Editing a minibinder against a restriction endonuclease

The target is a restriction endonuclease from Pseudomonadota, or possibly one domain of it.

Target sequence: MNFTVYDHCGGLAAVPTASRHEIERAIHSCSITPARGKAREIGSTIVAGLVKHGWSGKVKLARDSKITITSSKNSIGLCLQTGNMARLYADLLKLQQMFLNKAIKAGVMVVPTRTAAKCLGDNIAHANRLQSELEIFRAVIHMPLIVLAID

Starting binder: GLSKKERATMKMLVIIRLAVILSTHLGVDFDFDDYDFDYDYDDGEFDEEQDQKLRDRLKAIKEKAKEEHPEAFDSTMEEIRKFLEAAQ

All structures and binding outcomes here are computed rather than measured, and reflect how a prediction model judges the interface.

The first mutant carries p.Asp38Leu, at a binder loop residue that hydrogen bonds to the target's Asn123. The modelled interface deteriorates sharply. Leu38 finds no lasting partner, and the binder's distant Phe83 loses touch with target Leu93. A leucine side chain cannot hydrogen bond, which probably makes it a poor match for this polar spot. The starting binder remains the best design so far.

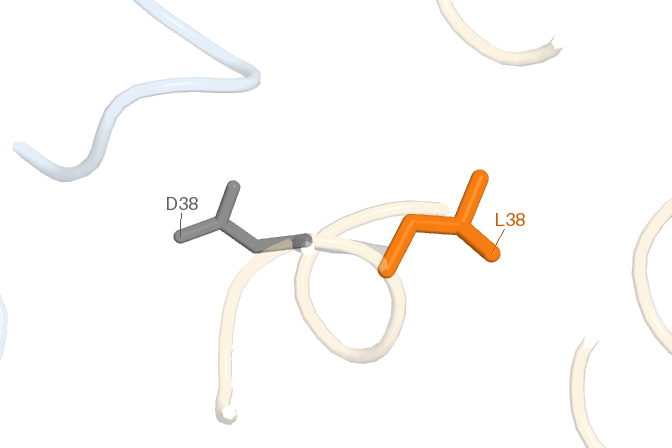
The p.Asp38Leu site with the old binder laid onto the new pose, the old side chain gray and the new one orange; target residues, blue in other close-ups, are too distant to draw. The close-ups each come from a single predicted structure, whose polar contacts are dashed; only those that persist from model to model count as bonds in the text.

Next comes p.Ala86Leu, in the binder's third helix, where the alanine rests against target Ala139. This mutant underperforms in silico. Leucine reaches the same partner, so its extra bulk seems to buy nothing. Elsewhere, binder Asp36 loses its bonds to target Asn84 and Arg87, though the link to the edit is unclear.

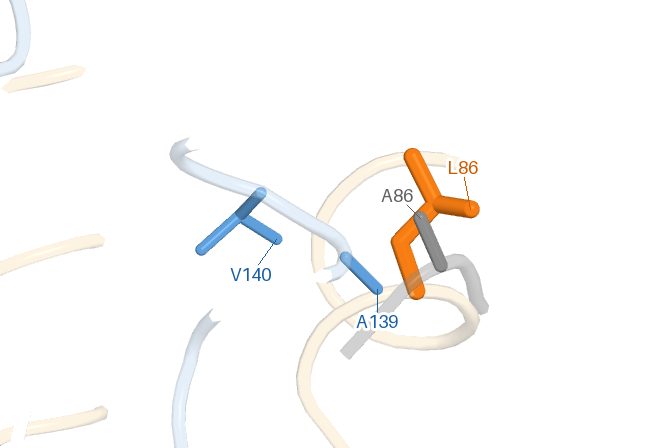
The p.Ala86Leu edit beside target Ala139 and Val140.

Back in the binder's loop, p.Asp40Trp replaces an aspartate that forms a salt bridge with target Arg129. The edit is predicted to be very harmful. Trp40 holds no steady contact, and binder Asp36 again loses its bonds. The missing charge may matter, as may the difficulty of fitting a large ring into this loop.

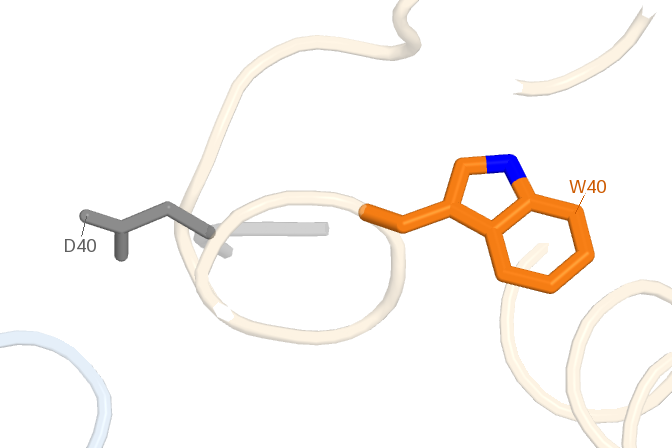
The p.Asp40Trp site, with the old binder laid onto the new pose.

The edits p.Phe37Asn, p.Tyr39Phe and p.Tyr41Phe change the loop's aromatic residues together. Binder Phe37 only grazes target Ala86, while Tyr39 makes a backbone hydrogen bond with target Arg129 and Tyr41 leans on that arginine. The modelled interaction gets much weaker. Phe39 now lies against target Ala86, and neither Asn37 nor Phe41 has a stable partner. A looser hold on the arginine is a plausible cause, but no single edit can be blamed.

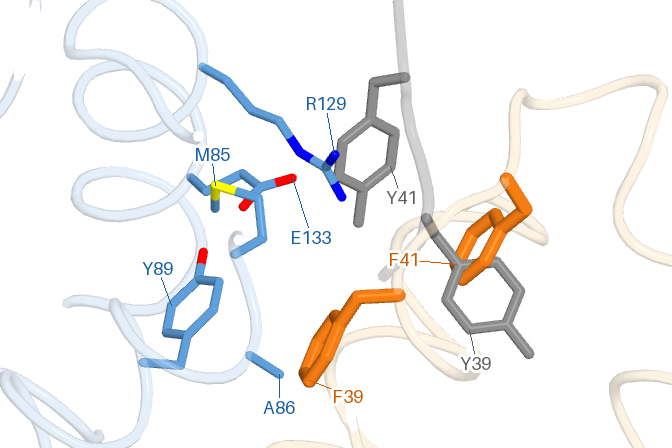
The p.Tyr39Phe and p.Tyr41Phe edits with target Met85, Ala86, Tyr89, Arg129 and Glu133.

Another mutant combines p.Thr24Val, p.Asp38Leu and p.Glu48Tyr. Thr24, in the binder's first helix, touches target Leu61; Asp38 bonds to target Asn123; and Glu48, in the second helix, has no regular target contact. The combination underperforms badly in silico, and the binder can no longer be placed reliably. Since p.Asp38Leu is unfavorable alone, it may account for part of this.

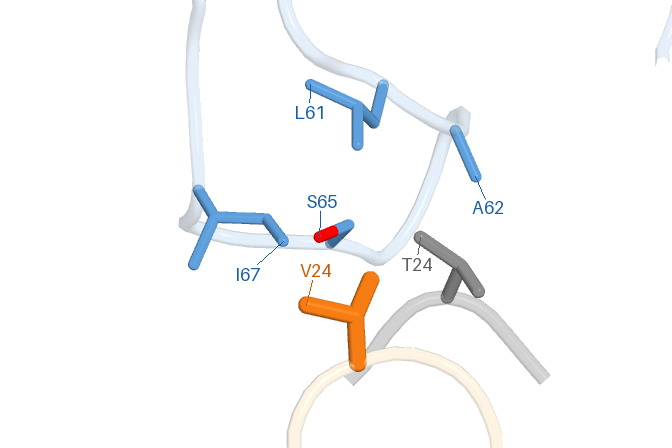
The p.Thr24Val edit, laid onto the earlier pose, with target Leu61, Ala62, Ser65 and Ile67.

With p.Leu13Phe, the change falls on a first-helix leucine nestled against target Tyr89, Leu93 and Phe137. The modelled interface deteriorates severely, leaving no trustworthy pose from which to read contacts. Phenylalanine is hydrophobic too, so the likely trouble is shape: its broad, rigid ring may not fit among these neighbors.

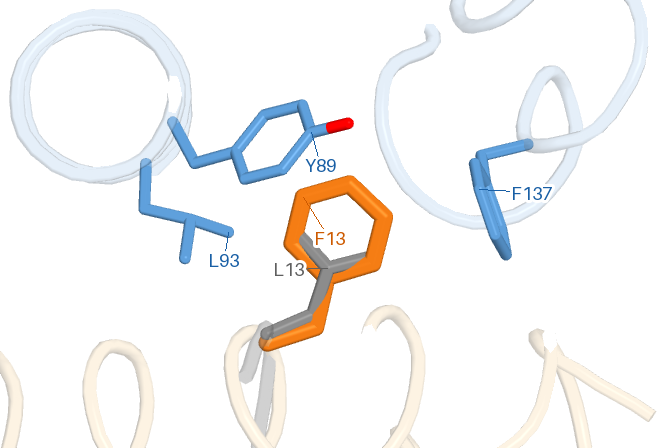
The p.Leu13Phe edit among target Tyr89, Leu93 and Phe137.

The same leucine changes in a mutant made of p.Met12Leu, p.Leu13Met and p.Tyr39Lys. Binder Met12 lies against target Ala86 and Tyr89, next to the patch Leu13 covers, and Tyr39 has its backbone bond with target Arg129. Together the edits are predicted to be highly harmful. The binder's position becomes uncertain, so contacts cannot show whether the helix or the loop is responsible.

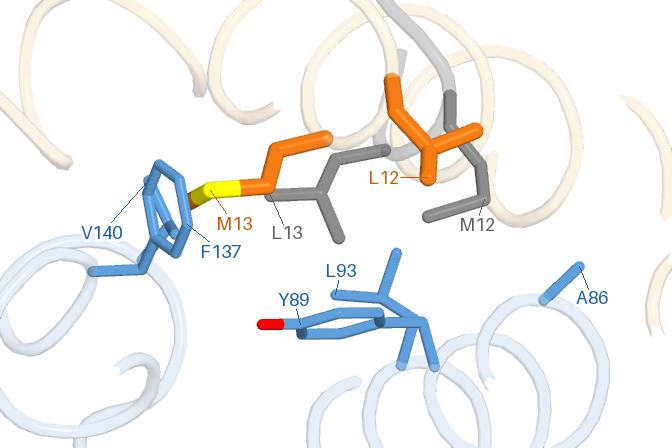
The p.Leu13Met and p.Met12Leu edits, laid onto the earlier pose, with target Ala86, Tyr89, Leu93, Phe137 and Val140.

The next set is p.Tyr39Leu, p.Asp40Glu and p.Ala86Val. Both old loop residues engage target Arg129, and the alanine touches target Ala139. The modelled interaction gets weaker. Val86 keeps the alanine's partner, but Leu39 and Glu40 leave the arginine and merely brush target Asn123. Keeping a negative charge does not preserve the salt bridge here, perhaps because side-chain length and loop shape also matter.

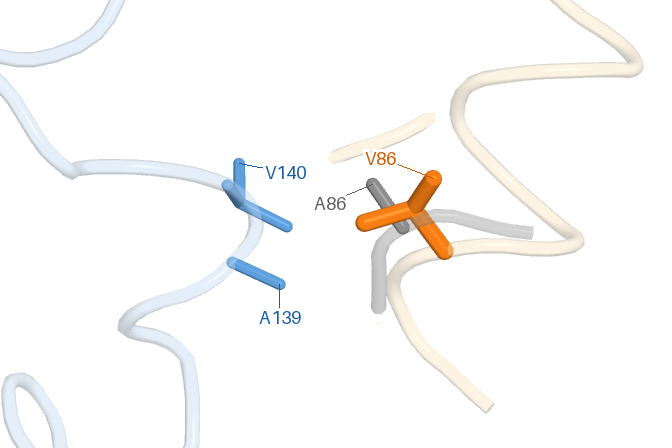
The p.Ala86Val edit beside target Ala139 and Val140.

In the binder's third helix, p.Phe83Leu replaces a ring that spans target Leu93 and Val140. The mutant underperforms in silico. Leu83 reaches only the valine, and binder Asp36 loses its salt bridge to target Arg87. The smaller side chain appears too short to cover the whole hydrophobic patch.

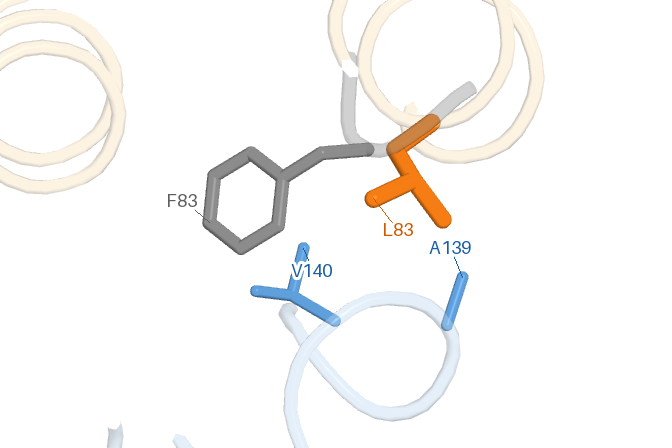
The p.Phe83Leu edit with target Ala139 and Val140, the old binder laid onto the new pose.

The edit p.Arg17Ser changes a first-helix arginine that hydrogen bonds to target Gln97. The modelled interface deteriorates greatly, and no dependable pose emerges. Serine probably cannot reach the glutamine, and it also tends to support a helix less well than arginine does.

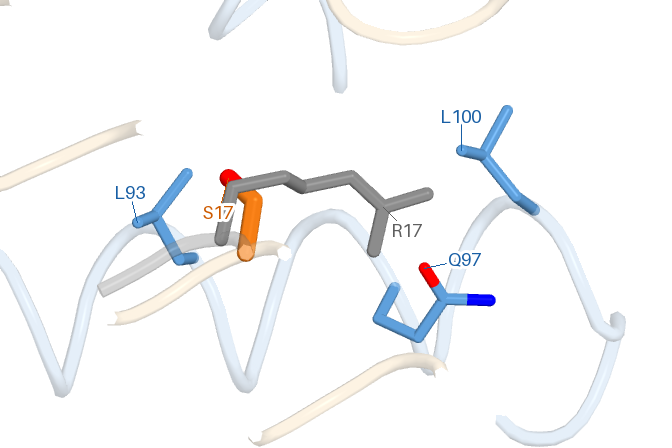
The p.Arg17Ser edit with target Leu93, Gln97 and Leu100.

Now p.Phe32Tyr and p.Tyr35His join p.Phe83Leu. In the binder's loop, Phe32 sits against target Ile67 and Ala90, and Tyr35 skims target Ala86; Phe83 covers target Leu93 and Val140. The modelled interaction gets far weaker, with no convincing placement of the binder. Adding a hydroxyl at a hydrophobic site could compound the cost of p.Phe83Leu, though neither loop edit is tested alone.

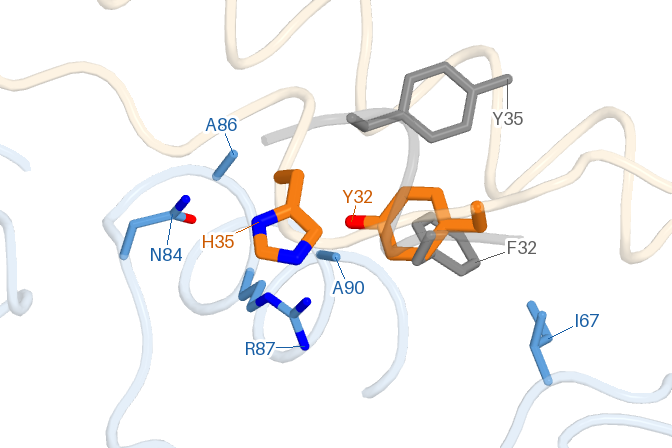
The p.Phe32Tyr and p.Tyr35His edits, laid onto the earlier pose, with target Ile67, Asn84, Ala86, Arg87 and Ala90.

A further mutant carries p.Gly27Ile, p.Asp29Pro and p.Ala87Arg. Binder Asp29 forms a salt bridge with target Lys66, while Gly27 in the loop and Ala87 in the third helix lightly touch target Asp64 and Val140, respectively. The set is predicted to be strongly harmful, and the pose is too uncertain to interpret. Possible causes include a stiffened loop, the loss of the acidic group and a new charge near a hydrophobic patch. The starting binder is still the best design so far.

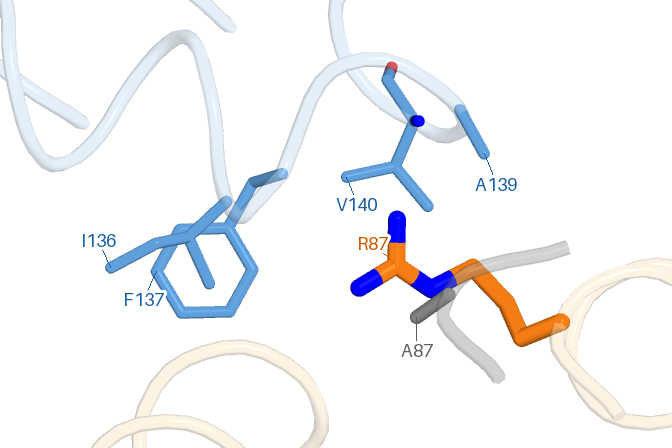
The p.Ala87Arg edit, laid onto the earlier pose, with target Ile136, Phe137, Ala139 and Val140.

Next, p.Leu13Met appears alone, at the leucine that contacts target Tyr89, Leu93 and Phe137. The modelled interface improves. Met13 keeps those partners, while binder Glu6 gains contact with target Phe137 and binder Thr24 with target Ala62. Flexible, unbranched methionine may let the helix settle better than leucine or phenylalanine does. Binder Asp36 loses its bonds here too, so they seem dispensable. This mutant becomes the best design so far, and Met13 is carried forward.

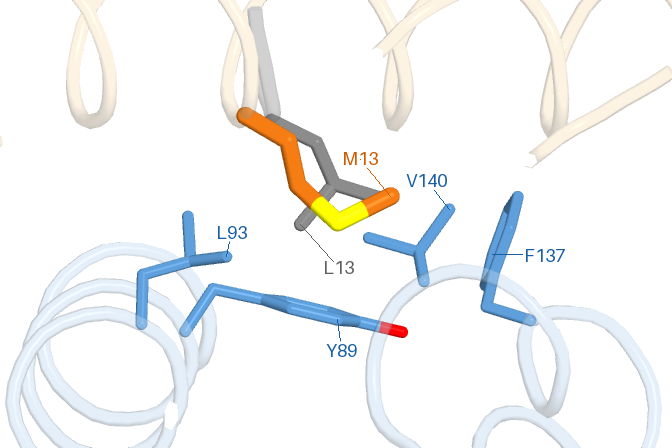
The p.Leu13Met edit among target Tyr89, Leu93, Phe137 and Val140.

Onto that design go p.Glu6Gly, p.Gly44Ala and p.Phe83Trp. Binder Glu6 lies against target Ile136 and Phe137, Gly44 in the loop has no steady partner, and Phe83 meets target Leu93 and Val140. The mutant underperforms by a wide margin in silico. Trp83 retains the old ring's contacts, while neither Gly6 nor Ala44 engages the target. Glycine is a reasonable suspect, since it removes packing and tends to loosen helices, but its effect is not isolated.

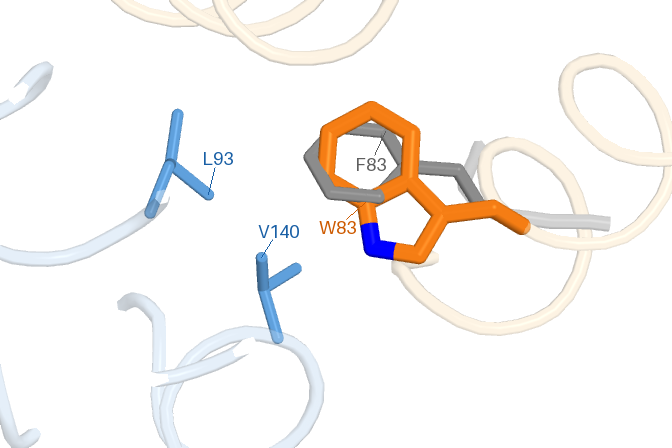
The p.Phe83Trp edit with target Leu93 and Val140.

The edit p.Thr24Val returns, now as the only change to the Met13 design, where the threonine touches target Leu61 and Ala62. The modelled interaction gets much weaker. The binder shifts, Val24 keeps only the leucine contact, and salt bridges disappear between binder Asp29 and target Lys66 and between binder Asp43 and target Arg114. Valine is nearly threonine's size, which suggests the hydroxyl matters, although no hydrogen bond from it to the target is seen.

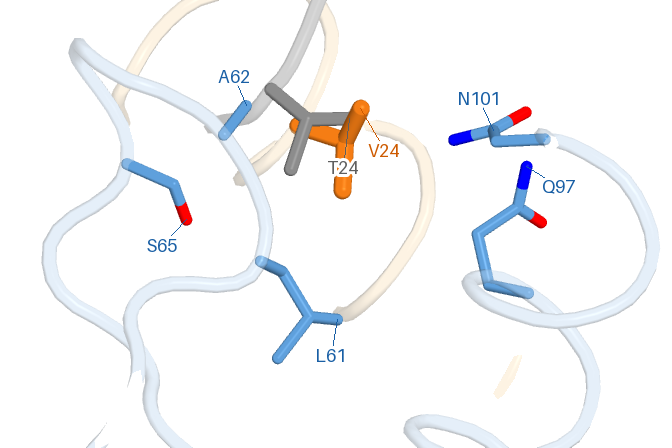
The p.Thr24Val edit with target Leu61, Ala62, Ser65, Gln97 and Asn101.

Also built on the Met13 design is a mutant with p.Val20Ile, p.Asp40Pro and p.Tyr41Phe. In that background, first-helix Val20 touches target Gln97, Asp40 rests on target Met85 and Asn123, and Tyr41 meets target Arg129 through packing and a backbone hydrogen bond. The mutant outperforms the best design so far in silico, and all three edits are kept. Ile20 reaches target Leu93 and Lys94 as well as Gln97, whereas Pro40 has no lasting contact and Phe41 only grazes the arginine. Binder Asp33 gains a salt bridge to target Lys58, and binder Tyr35 a backbone bond with target Arg87. Fuller packing by isoleucine, a rearranged loop or both could explain the gain.

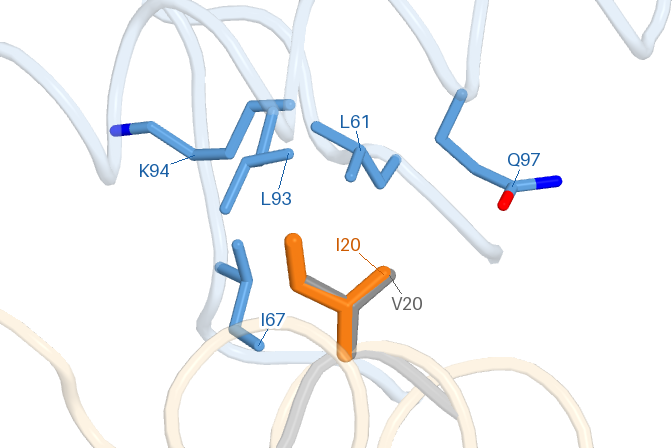
The p.Val20Ile edit with target Leu61, Ile67, Leu93, Lys94 and Gln97.

The best design overall therefore carries p.Leu13Met, p.Val20Ile, p.Asp40Pro and p.Tyr41Phe. It outperforms the starting binder in silico, and its interface is predicted with confidence.

Final binder: GLSKKERATMKMMVIIRLAIILSTHLGVDFDFDDYDFDYPFDDGEFDEEQDQKLRDRLKAIKEKAKEEHPEAFDSTMEEIRKFLEAAQ

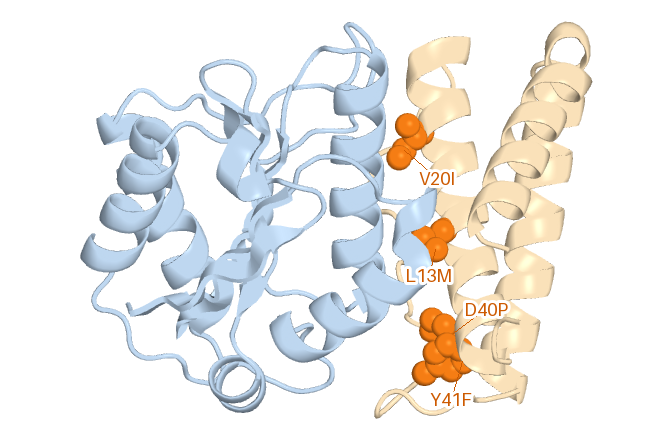
The whole final complex, with the target pale blue, the binder pale orange and side chains that differ from the start as orange spheres.

For this target, the predictions favor a helix that lays hydrophobic side chains across the target's Tyr89, Ala90, Leu93 and Phe137. Binder Thr9, Met10, Met12, Met13, Ile16 and Ile20 form that face. Flexible methionine is the best of the residues tried at position 13, while isoleucine at 20 is supported only as part of a combination. The same helix appears to need a long hydrogen bond donor at 17, facing target Gln97, and small, polar threonine at 24.

Around that helix, the favored design keeps phenylalanine at binder positions 32 and 83 to cover hydrophobic surface, aspartates at 29 and 33 to meet target lysines, and Tyr39 to bond with target Arg129. Not every loop bond is required, since the final design does without Asp40 and the original bonds of Asp36.

The predictions argue against phenylalanine at binder position 13, serine at 17, valine at 24, tryptophan at 40, and leucine at 38, 83 or 86. Edits seen only in unfavorable combinations are less certain liabilities: methionine at 13 first appears in such a group, yet alone it is predicted to be helpful.